# Working a nanobody against the nonpolar, glutamate-bearing face of a DUF4286 family protein

The one charged residue in this site is a glutamate, sitting on a helix among leucine, methionine, alanine and phenylalanine. The target is a DUF4286 family protein from Alphaproteobacteria, and the binder is a nanobody. Everything here is computed, not measured: structures come from a prediction model, and the effect of each sequence change is inferred from how that model rates the interface. Residues are numbered sequentially along each chain.

Target: MAEYKLLVLSNPVDGQDEEFNHWYDTVHLPDVLAVDGVVGAERFRLLSGDRWRYLAIYSLECDDPASVEAELMARAGTERMQMSAAFNLSDFFMGSAQSLAPYRPA

Starting binder: EVQLVESGGGLVQPGGSLRLSCAASGGTISTFILGWFRQAPGKEREFVAAILARGGITAYADSVKGRFTISADNSKNTAYLQMNSLKPEDTAVYYCAKKWSNTWDDWGQGTLVTVSS

The two are predicted to dock like this:
């Protein structure tokens, strides 16, 4: 198993940030963490740019992050991962990444 | 690979209604996000509506919100766009497409909708 990050950039439907964030925090994050290989999550509000308003970063421990992505897409909309009407389907990005090397000043 | 075929376009008067169909083959409509787009003469293709059928989750462009309704019939493997209160500015070729991850692909050939008196 190796360590990866899964990034999801997304938007609420206009005017529905409160419903989007409530669903995300109370329903969606638990459902994503229930997928095998997802071991952590942190959410962010983007402070710059105008395409996406929110970012979720998931920590993965798995053999193949593409399999985790496929499982997330397969569950979305089912009872195992109920989606919110506040989630804007028209524009979102999901992608996984592997660390090249952490860098910290000595 | 999914094949999408649009139908139901035609000439309609302002204020009228029309229902478009997007029939899918080579894939199951409930397994991906299906979207409708339109392109008016001399303009770029623009988003109209999308549905994730296995949860009934929908999205609409502001210009069509309240007038258009996207739906899906899994038994017929077909999505629909019900267009009510049509305006001349709704005149366009309407396309359906699939989104599974980050891109819209498997575009249909389009069906022409003309709204004119």
């Amino acid at each position: 198993m190796a360590e990866y990050k899964l990034l999801v950039l997304s938007n609420p439907v206009d005017g529905q940030d409160e419903e989007f964030n409530h669903w995300y925090d109370t329903v969606h994050l638990p459902d994503v963490l229930a997928v095998d290989g997802v071991v952590g999550a942190e959410r962010f509000r983007l402070l710059s740019g105008d395409r996406w308003r929110y970012l979720a970063i998931y920590s993965l421990e798995c053999d193949d992050p593409a399999s985790v992505e496929a499982e997330l897409m397969a569950r979305a909309g089912t009872e195992r991962m109920q989606m919110s009407a506040a989630f804007n389907l028209s524009d979102f990005f999901m992608g996984s990444a592997q660390s090249l090397a952490p860098y910290r000043p000595a | 690979e999914v094949q999408l075929v649009e139908s139901g376009g035609g000439l309609v008067q302002p204020g009228g209604s029309l229902r478009l169909s997007c029939a899918a083959s080579g894939g199951t409509i409930s397994t991906f996000i299906l979207g409708w787009f339109r392109q008016a003469p001399g303009k770029e293709r623009e988003f109209v509506a999308a549905i994730l059928a296995r949860g009934g989750i929908t999205a609409y462009a502001d210009s069509v919100k309240g007038r258009f309704t996207i739906s899906a019939d899994n038994s017929k493997n077909t999505a629909y766009l019900q267009m009510n209160s049509l305006k001349p500015e709704d005149t366009a070729v309407y396309y359906c497409a699939k989104k599974w991850s980050n891109t819209w692909d498997d575009w249909g050939q389009g069906t022409l909708v003309t709204v004119s008196s």

That glutamate is target E69. Near it lie L72, M73 and A74 of the helix, the strand residues F93 and M94, and loops running from A76 to T78 and from M83 to F92. The starting nanobody meets them mostly through CDR2 and CDR3. It is the first current lead, and each design below is compared with the lead of its moment.

## 1. I57->H + W104->Q

The I57->H + W104->Q variant is predicted to bind the target much worse, so the current lead stays. Binder I57, in CDR2, packs against target M83, S84, A85 and L89. Histidine keeps only M83, adding a hydrogen bond to its backbone. In CDR3, W104 lightly touches L89 and S90, and glutamine holds no steady contact. The whole pose also shifts, so the contacts don't show which substitution does the damage.

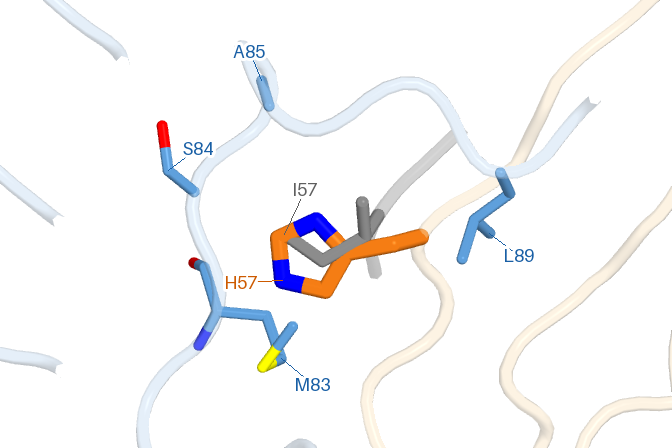
Binder I57->H, with the old side chain in gray, the new one in orange and target residues M83, S84, A85 and L89 in blue. Here and below, any dashes link polar atoms that lie close in one sampled model; a bond that most other predictions lack is treated as absent in the text.

## 2. T58->F + S101->Y

The T58->F + S101->Y variant has been scored against the current lead, and its predicted binding is judged equivalent. Neither substitution is carried forward. Binder T58, at the end of CDR2, grazes target L89, and phenylalanine does no more. In CDR3, S101 lightly touches F92 and M94, while tyrosine packs against E69 and M94. Meanwhile W100 loses its contact with A70. The gain and the loss may offset each other, though the contacts can't prove it.

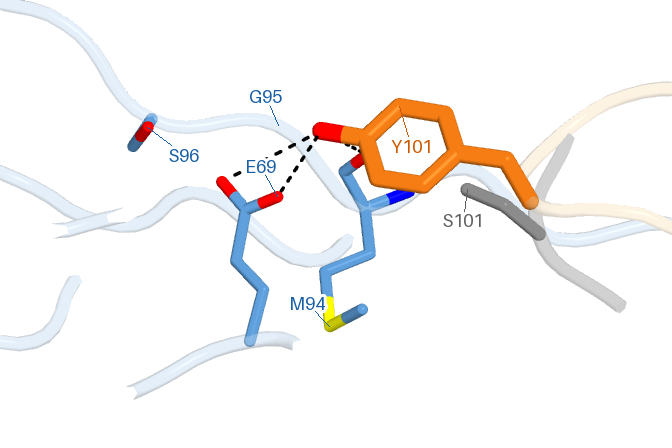
Binder S101->Y beside target residues E69, M94, G95 and S96.

## 3. I57->H + A59->G

Think of I57->H + A59->G as a neutral edit for predicted binding; the current lead stays. H57 again trades broad packing for M83 alone, with a hydrogen bond to that residue's backbone. Binder A59, just after CDR2's T58, brushes target N88, L89 and S90, and glycine reaches only L89. Nearby, A50 now packs against L89, which may compensate. Since I57->H is tolerated in this pairing, it is unlikely to explain all of design 1's loss, and W104->Q becomes a suspect.

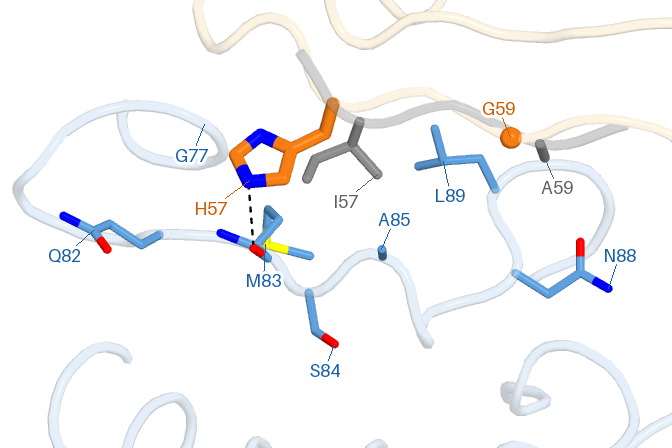
Binder I57->H and A59->G near target residues G77, Q82, M83, S84, A85, N88 and L89.

## 4. W100->F + W104->G

Per the model, W100->F + W104->G appears to compromise binding severely, and the current lead stays. Both positions are in CDR3. W100 packs against target A70 and M73 on the helix; W104 lies lightly against L89 and S90. With both tryptophans gone, the model no longer places the binder with confidence, so there are no new contacts to compare. Phenylalanine is still aromatic but smaller, and glycine has no side chain, so lost nonpolar surface is a plausible cause. The pair can't be split.

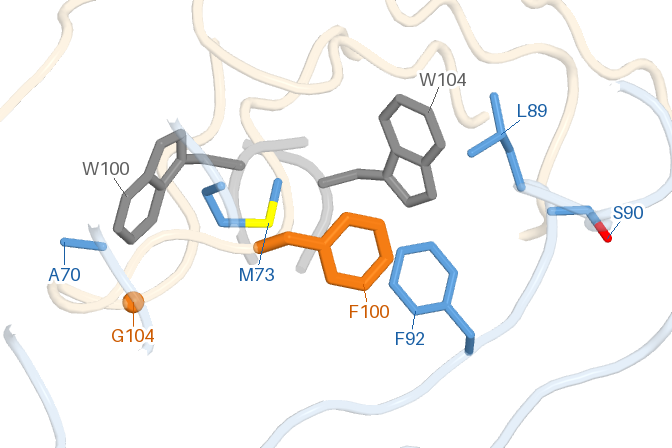
Binder W100->F and W104->G near target residues A70, M73, L89, S90 and F92.

## 5. L52->P + R54->S + W100->R

Scoring L52->P + R54->S + W100->R suggests much poorer binding to the target; the current lead stays. In CDR2, L52 packs against target A76 and L89, while R54 hydrogen-bonds to the backbones of M73 and A76 and packs against G77. W100 is the helix-facing tryptophan of CDR3. The variant has no reliable predicted placement. Three contact residues change at once, two of them giving up nonpolar surface and one giving up a long charged side chain, so no single culprit emerges.

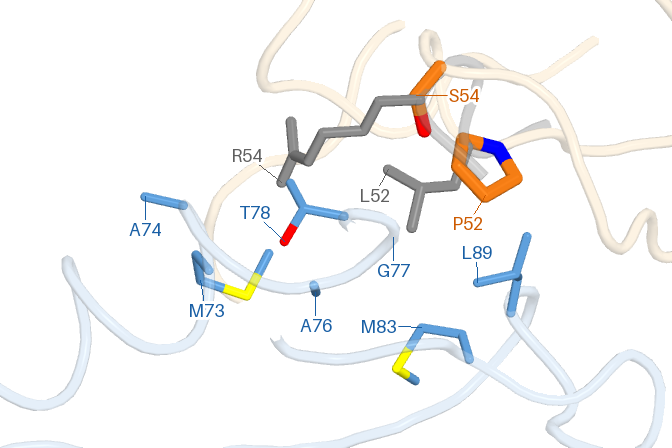
Binder L52->P and R54->S, laid onto the earlier design's pose, near target residues M73, A74, A76, G77, T78, M83 and L89.

## 6. L52->D + G55->Y + N102->T

The L52->D + G55->Y + N102->T variant is predicted to bind the target much worse, leaving the current lead in place. L52 supplies nonpolar packing to target A76 and L89. G55, also in CDR2, skims G77. In CDR3, N102 packs against F93 and hydrogen-bonds to the backbone of M94. The model can't settle on a pose for the variant. A negative charge is a poor match for the nonpolar surface under position 52, a likely contributor, but the other two substitutions remain possible causes.

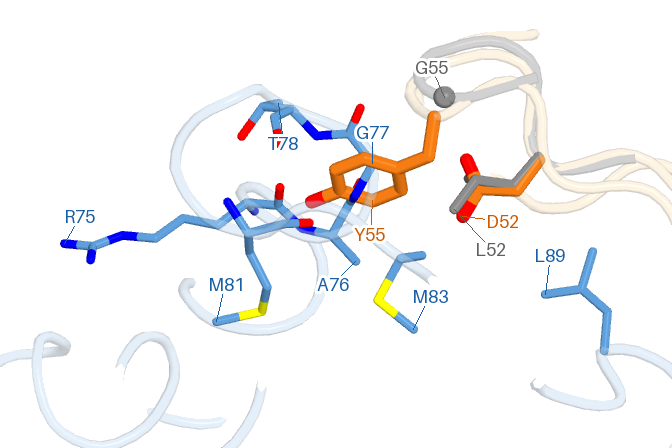
Binder L52->D and G55->Y, laid onto the earlier design's pose, near target residues R75, A76, G77, T78, M81, M83 and L89.

## 7. R54->K + N102->G

The R54->K + N102->G variant has been scored against the current lead, and its predicted binding is judged better. Both substitutions are carried forward. K54 still packs against target G77 and hydrogen-bonds to the backbones of M73 and A74, where arginine used M73 and A76. G102 gives up the asparagine's side-chain contacts but forms a backbone-to-backbone hydrogen bond with M94. Around them, L52 gains M83, and W100 gains L72 and a hydrogen bond to the backbone of E69. Lysine keeps the positive charge, which may be why the CDR2 contact survives; the gain belongs to the pair.

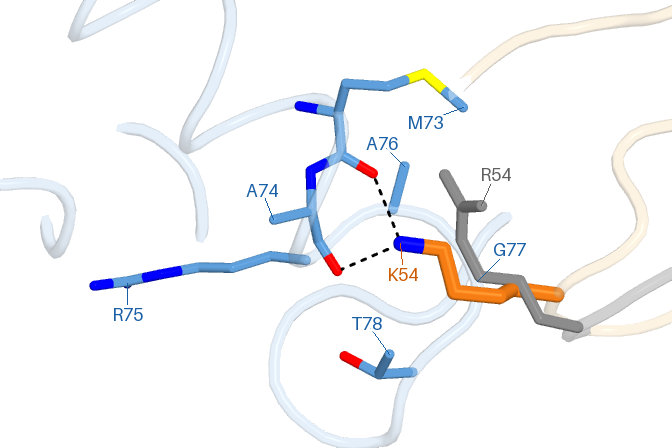
Binder R54->K near target residues M73, A74, R75, A76, G77 and T78.

## 8. A50->G + S101->R + G102->R

Think of A50->G + S101->R + G102->R as a steep downgrade to predicted binding; the current lead stays. Position 50, at the start of CDR2, grazes target L89 before and after. In the lead, S101 hydrogen-bonds to E69 and packs against M94. R101 forms a salt bridge with E69, just as opposite charges should. Yet R102 loses its backbone bond to M94 and packs against F93 instead, while W100 loses L72 and its bond to E69's backbone. The attractive charge pair evidently doesn't make up for the rest.

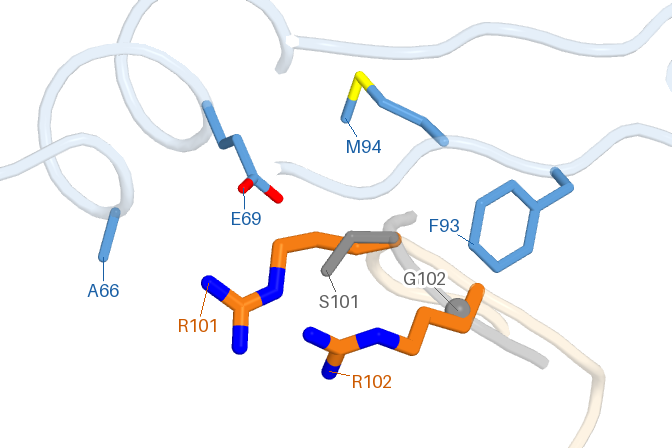
Binder S101->R and G102->R near target residues A66, E69, F93 and M94.

## 9. T58->V + S101->L + W104->S

Per the model, T58->V + S101->L + W104->S appears to compromise binding badly, and the current lead stays. V58 grazes target L89 just as threonine does. L101 only brushes E69 and M94, without serine's hydrogen bond to E69, and S104 loses the light touch on L89 and S90. K99, also in CDR3, drops its hydrogen bond to the backbone of F92. Leucine offers no polar group to a charged glutamate, a plausible part of the loss, but W104->S may matter as much.

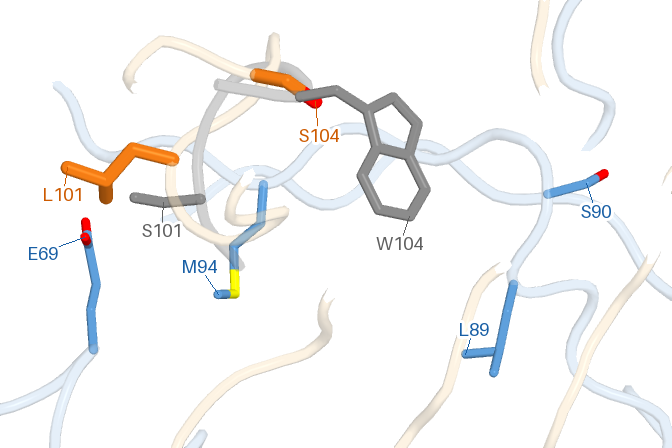
Binder S101->L and W104->S near target residues E69, L89, S90 and M94.

## 10. I51->M + W100->D

Scoring I51->M + W100->D suggests poorer binding to the target, so the current lead stays. I51, in CDR2, merely grazes target L89, and methionine does the same. W100 is far busier: it packs against L72, M73, A76 and M94 and hydrogen-bonds to the backbone of E69. D100 keeps only faint contact with M73 and M94. The likely reason is that a small, negatively charged side chain can't replace a large aromatic one on this nonpolar surface.

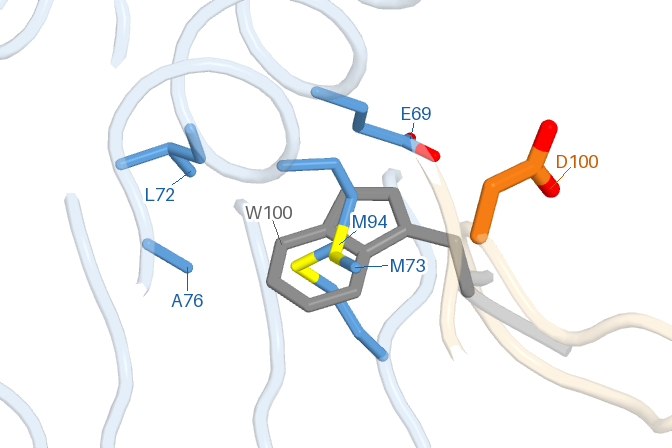
Binder W100->D near target residues E69, L72, M73, A76 and M94.

## 11. T31->I + L52->K

The T31->I + L52->K variant is predicted to bind the target much worse, and the current lead stays. T31, in CDR1, lightly touches target M73. L52 now packs against A76 and M83. With both changed, the predicted pose is too uncertain to read contacts from. Placing lysine's charge against nonpolar neighbors is the likelier problem, though T31->I isn't tested apart from it.

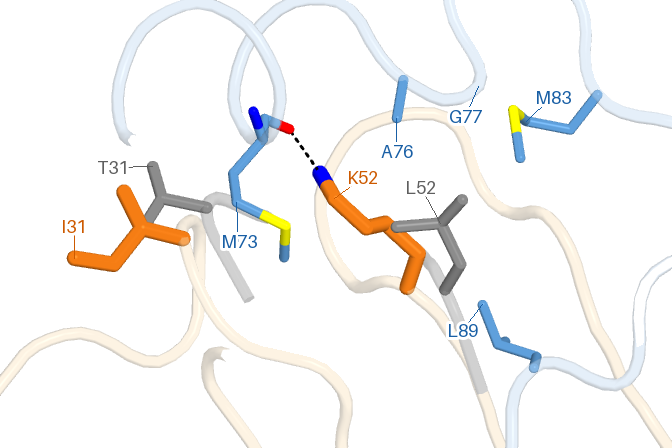
Binder T31->I and L52->K near target residues M73, A76, G77, M83 and L89.

## 12. F32->G + S101->T

The F32->G + S101->T variant has been scored against the current lead, and its predicted binding is judged better. Both substitutions join the lead. Position 32, in CDR1, only grazes target M73 with either residue, but neighboring T31 now packs against M73. T101 packs against E69 and M94, though serine's hydrogen bond to E69 is no longer seen. W104 gains a hydrogen bond to the backbone of S90, while G55 loses a backbone bond with G77. Threonine's extra methyl may help the packing while its hydroxyl stays polar; how the credit divides is unknown.

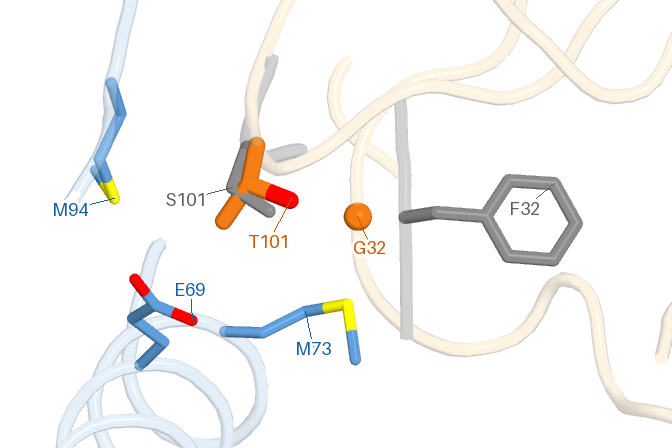
Binder F32->G and S101->T near target residues E69, M73 and M94.

## 13. L52->M + K99->M

Think of L52->M + K99->M as a downgrade to predicted binding; the current lead stays. M52 keeps target A76 and M83 and adds L89, so its packing looks intact. M99 packs against M73 and F92, but loses lysine's hydrogen bond to the backbone of F92. K54 and W100 also lose backbone hydrogen bonds, to A74 and E69. Lost polar contacts may outweigh the added packing, with neither substitution isolated.

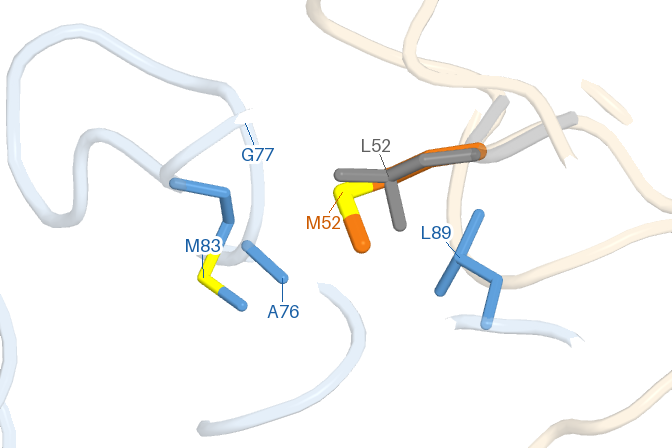
Binder L52->M near target residues A76, G77, M83 and L89.

## 14. L34->V + A53->S + D105->E

Per the model, L34->V + A53->S + D105->E appears to boost binding, and all three substitutions are carried forward. L34 is in CDR1, A53 in CDR2 and D105 in CDR3, and none steadily touches the target before or after. The changes are mild: valine stays nonpolar, serine stays small, and glutamate keeps the negative charge. The only listed change at the interface is a loss, W104's hydrogen bond to the backbone of S90. The contacts therefore don't explain the gain.

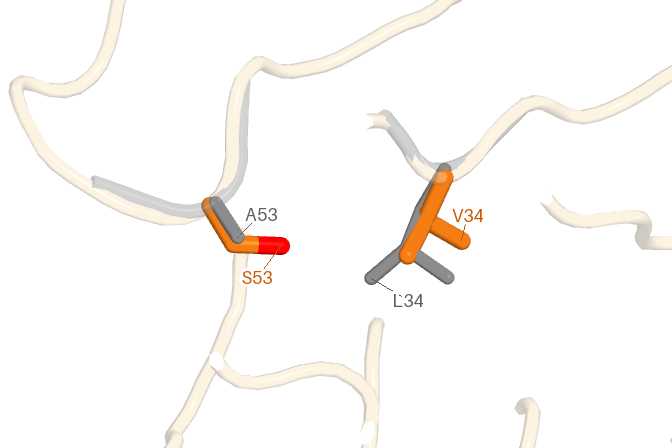
Binder L34->V and A53->S, with no target residue close enough to be drawn.

## 15. L52->H + T58->I

Scoring L52->H + T58->I suggests much poorer binding to the target; the current lead stays. H52 packs against target M73 and A76 but loses M83. I58 no longer keeps even threonine's light touch on L89. Nearby, K54 shifts to pack against A74, losing both its hydrogen bond there and its packing on G77. A more polar ring probably suits this nonpolar spot less well than leucine, although T58->I may contribute.

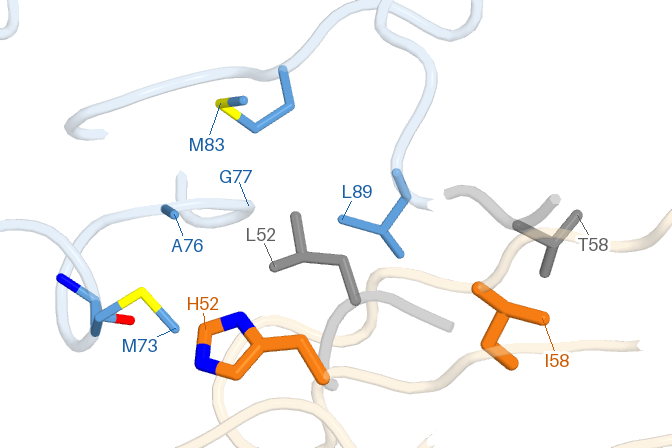
Binder L52->H and T58->I near target residues M73, A76, G77, M83 and L89.

## 16. I57->E + G102->E

The I57->E + G102->E variant is predicted to bind the target much worse, and the current lead stays. E57 only brushes target M83, S84, A85 and L89, where isoleucine packs firmly. E102 packs against F93 but loses glycine's backbone bond with M94, the same exchange seen with arginine in design 8. K54 and W100 lose backbone hydrogen bonds too. Losing the M94 bond is a plausible shared weakness, but E57 can't be cleared.

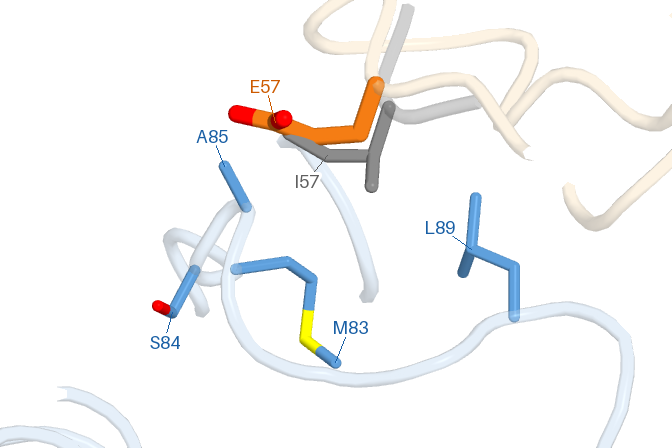
Binder I57->E near target residues M83, S84, A85 and L89.

## The final lead

The best design is the lead from design 14. It carries F32->G, L34->V, A53->S, R54->K, S101->T, N102->G and D105->E, and its predicted binding is far better than the starting nanobody's.

Final binder: EVQLVESGGGLVQPGGSLRLSCAASGGTISTGIVGWFRQAPGKEREFVAAILSKGGITAYADSVKGRFTISADNSKNTAYLQMNSLKPEDTAVYYCAKKWTGTWEDWGQGTLVTVSS

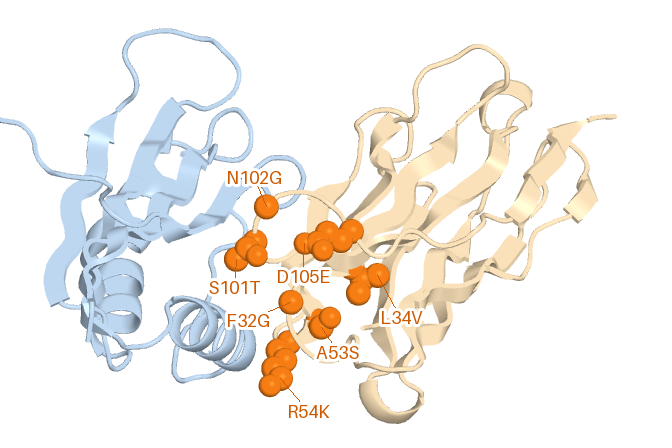
The whole final complex, with the target in pale blue, the binder in pale orange and the side chains that differ from the start as orange spheres.

## What this target wants from a binder

The predictions favor a nonpolar core with a few well-placed polar contacts. At binder position 52, leucine faces target A76 and M83; proline, aspartate, lysine and histidine all appear in much worse designs, and methionine in a worse one, always with partners. At position 100, tryptophan covers L72, M73, A76 and M94. Phenylalanine, arginine and aspartate all accompany losses, the aspartate case being the clearest because its partner's contacts barely change.

Isoleucine at 57 covers the M83 to L89 loop. Histidine there is tolerated in one pairing, while glutamate appears in a much worse design. Lysine at 54 suits the backbone around A74 and the G77 turn, and lysine at 99 reaches the backbone of F92. Glycine at 102 pairs with the backbone of M94; arginine and glutamate both lose that bond.

Beside E69, a small polar residue at 101 is favored, with threonine in the final lead. Arginine's salt bridge doesn't rescue its design. Keeping W104 is prudent, since every design that replaces it scores much worse, though never alone. Above all, the predictions advise against putting charge on the nonpolar patches, and they leave open why substitutions away from the interface help.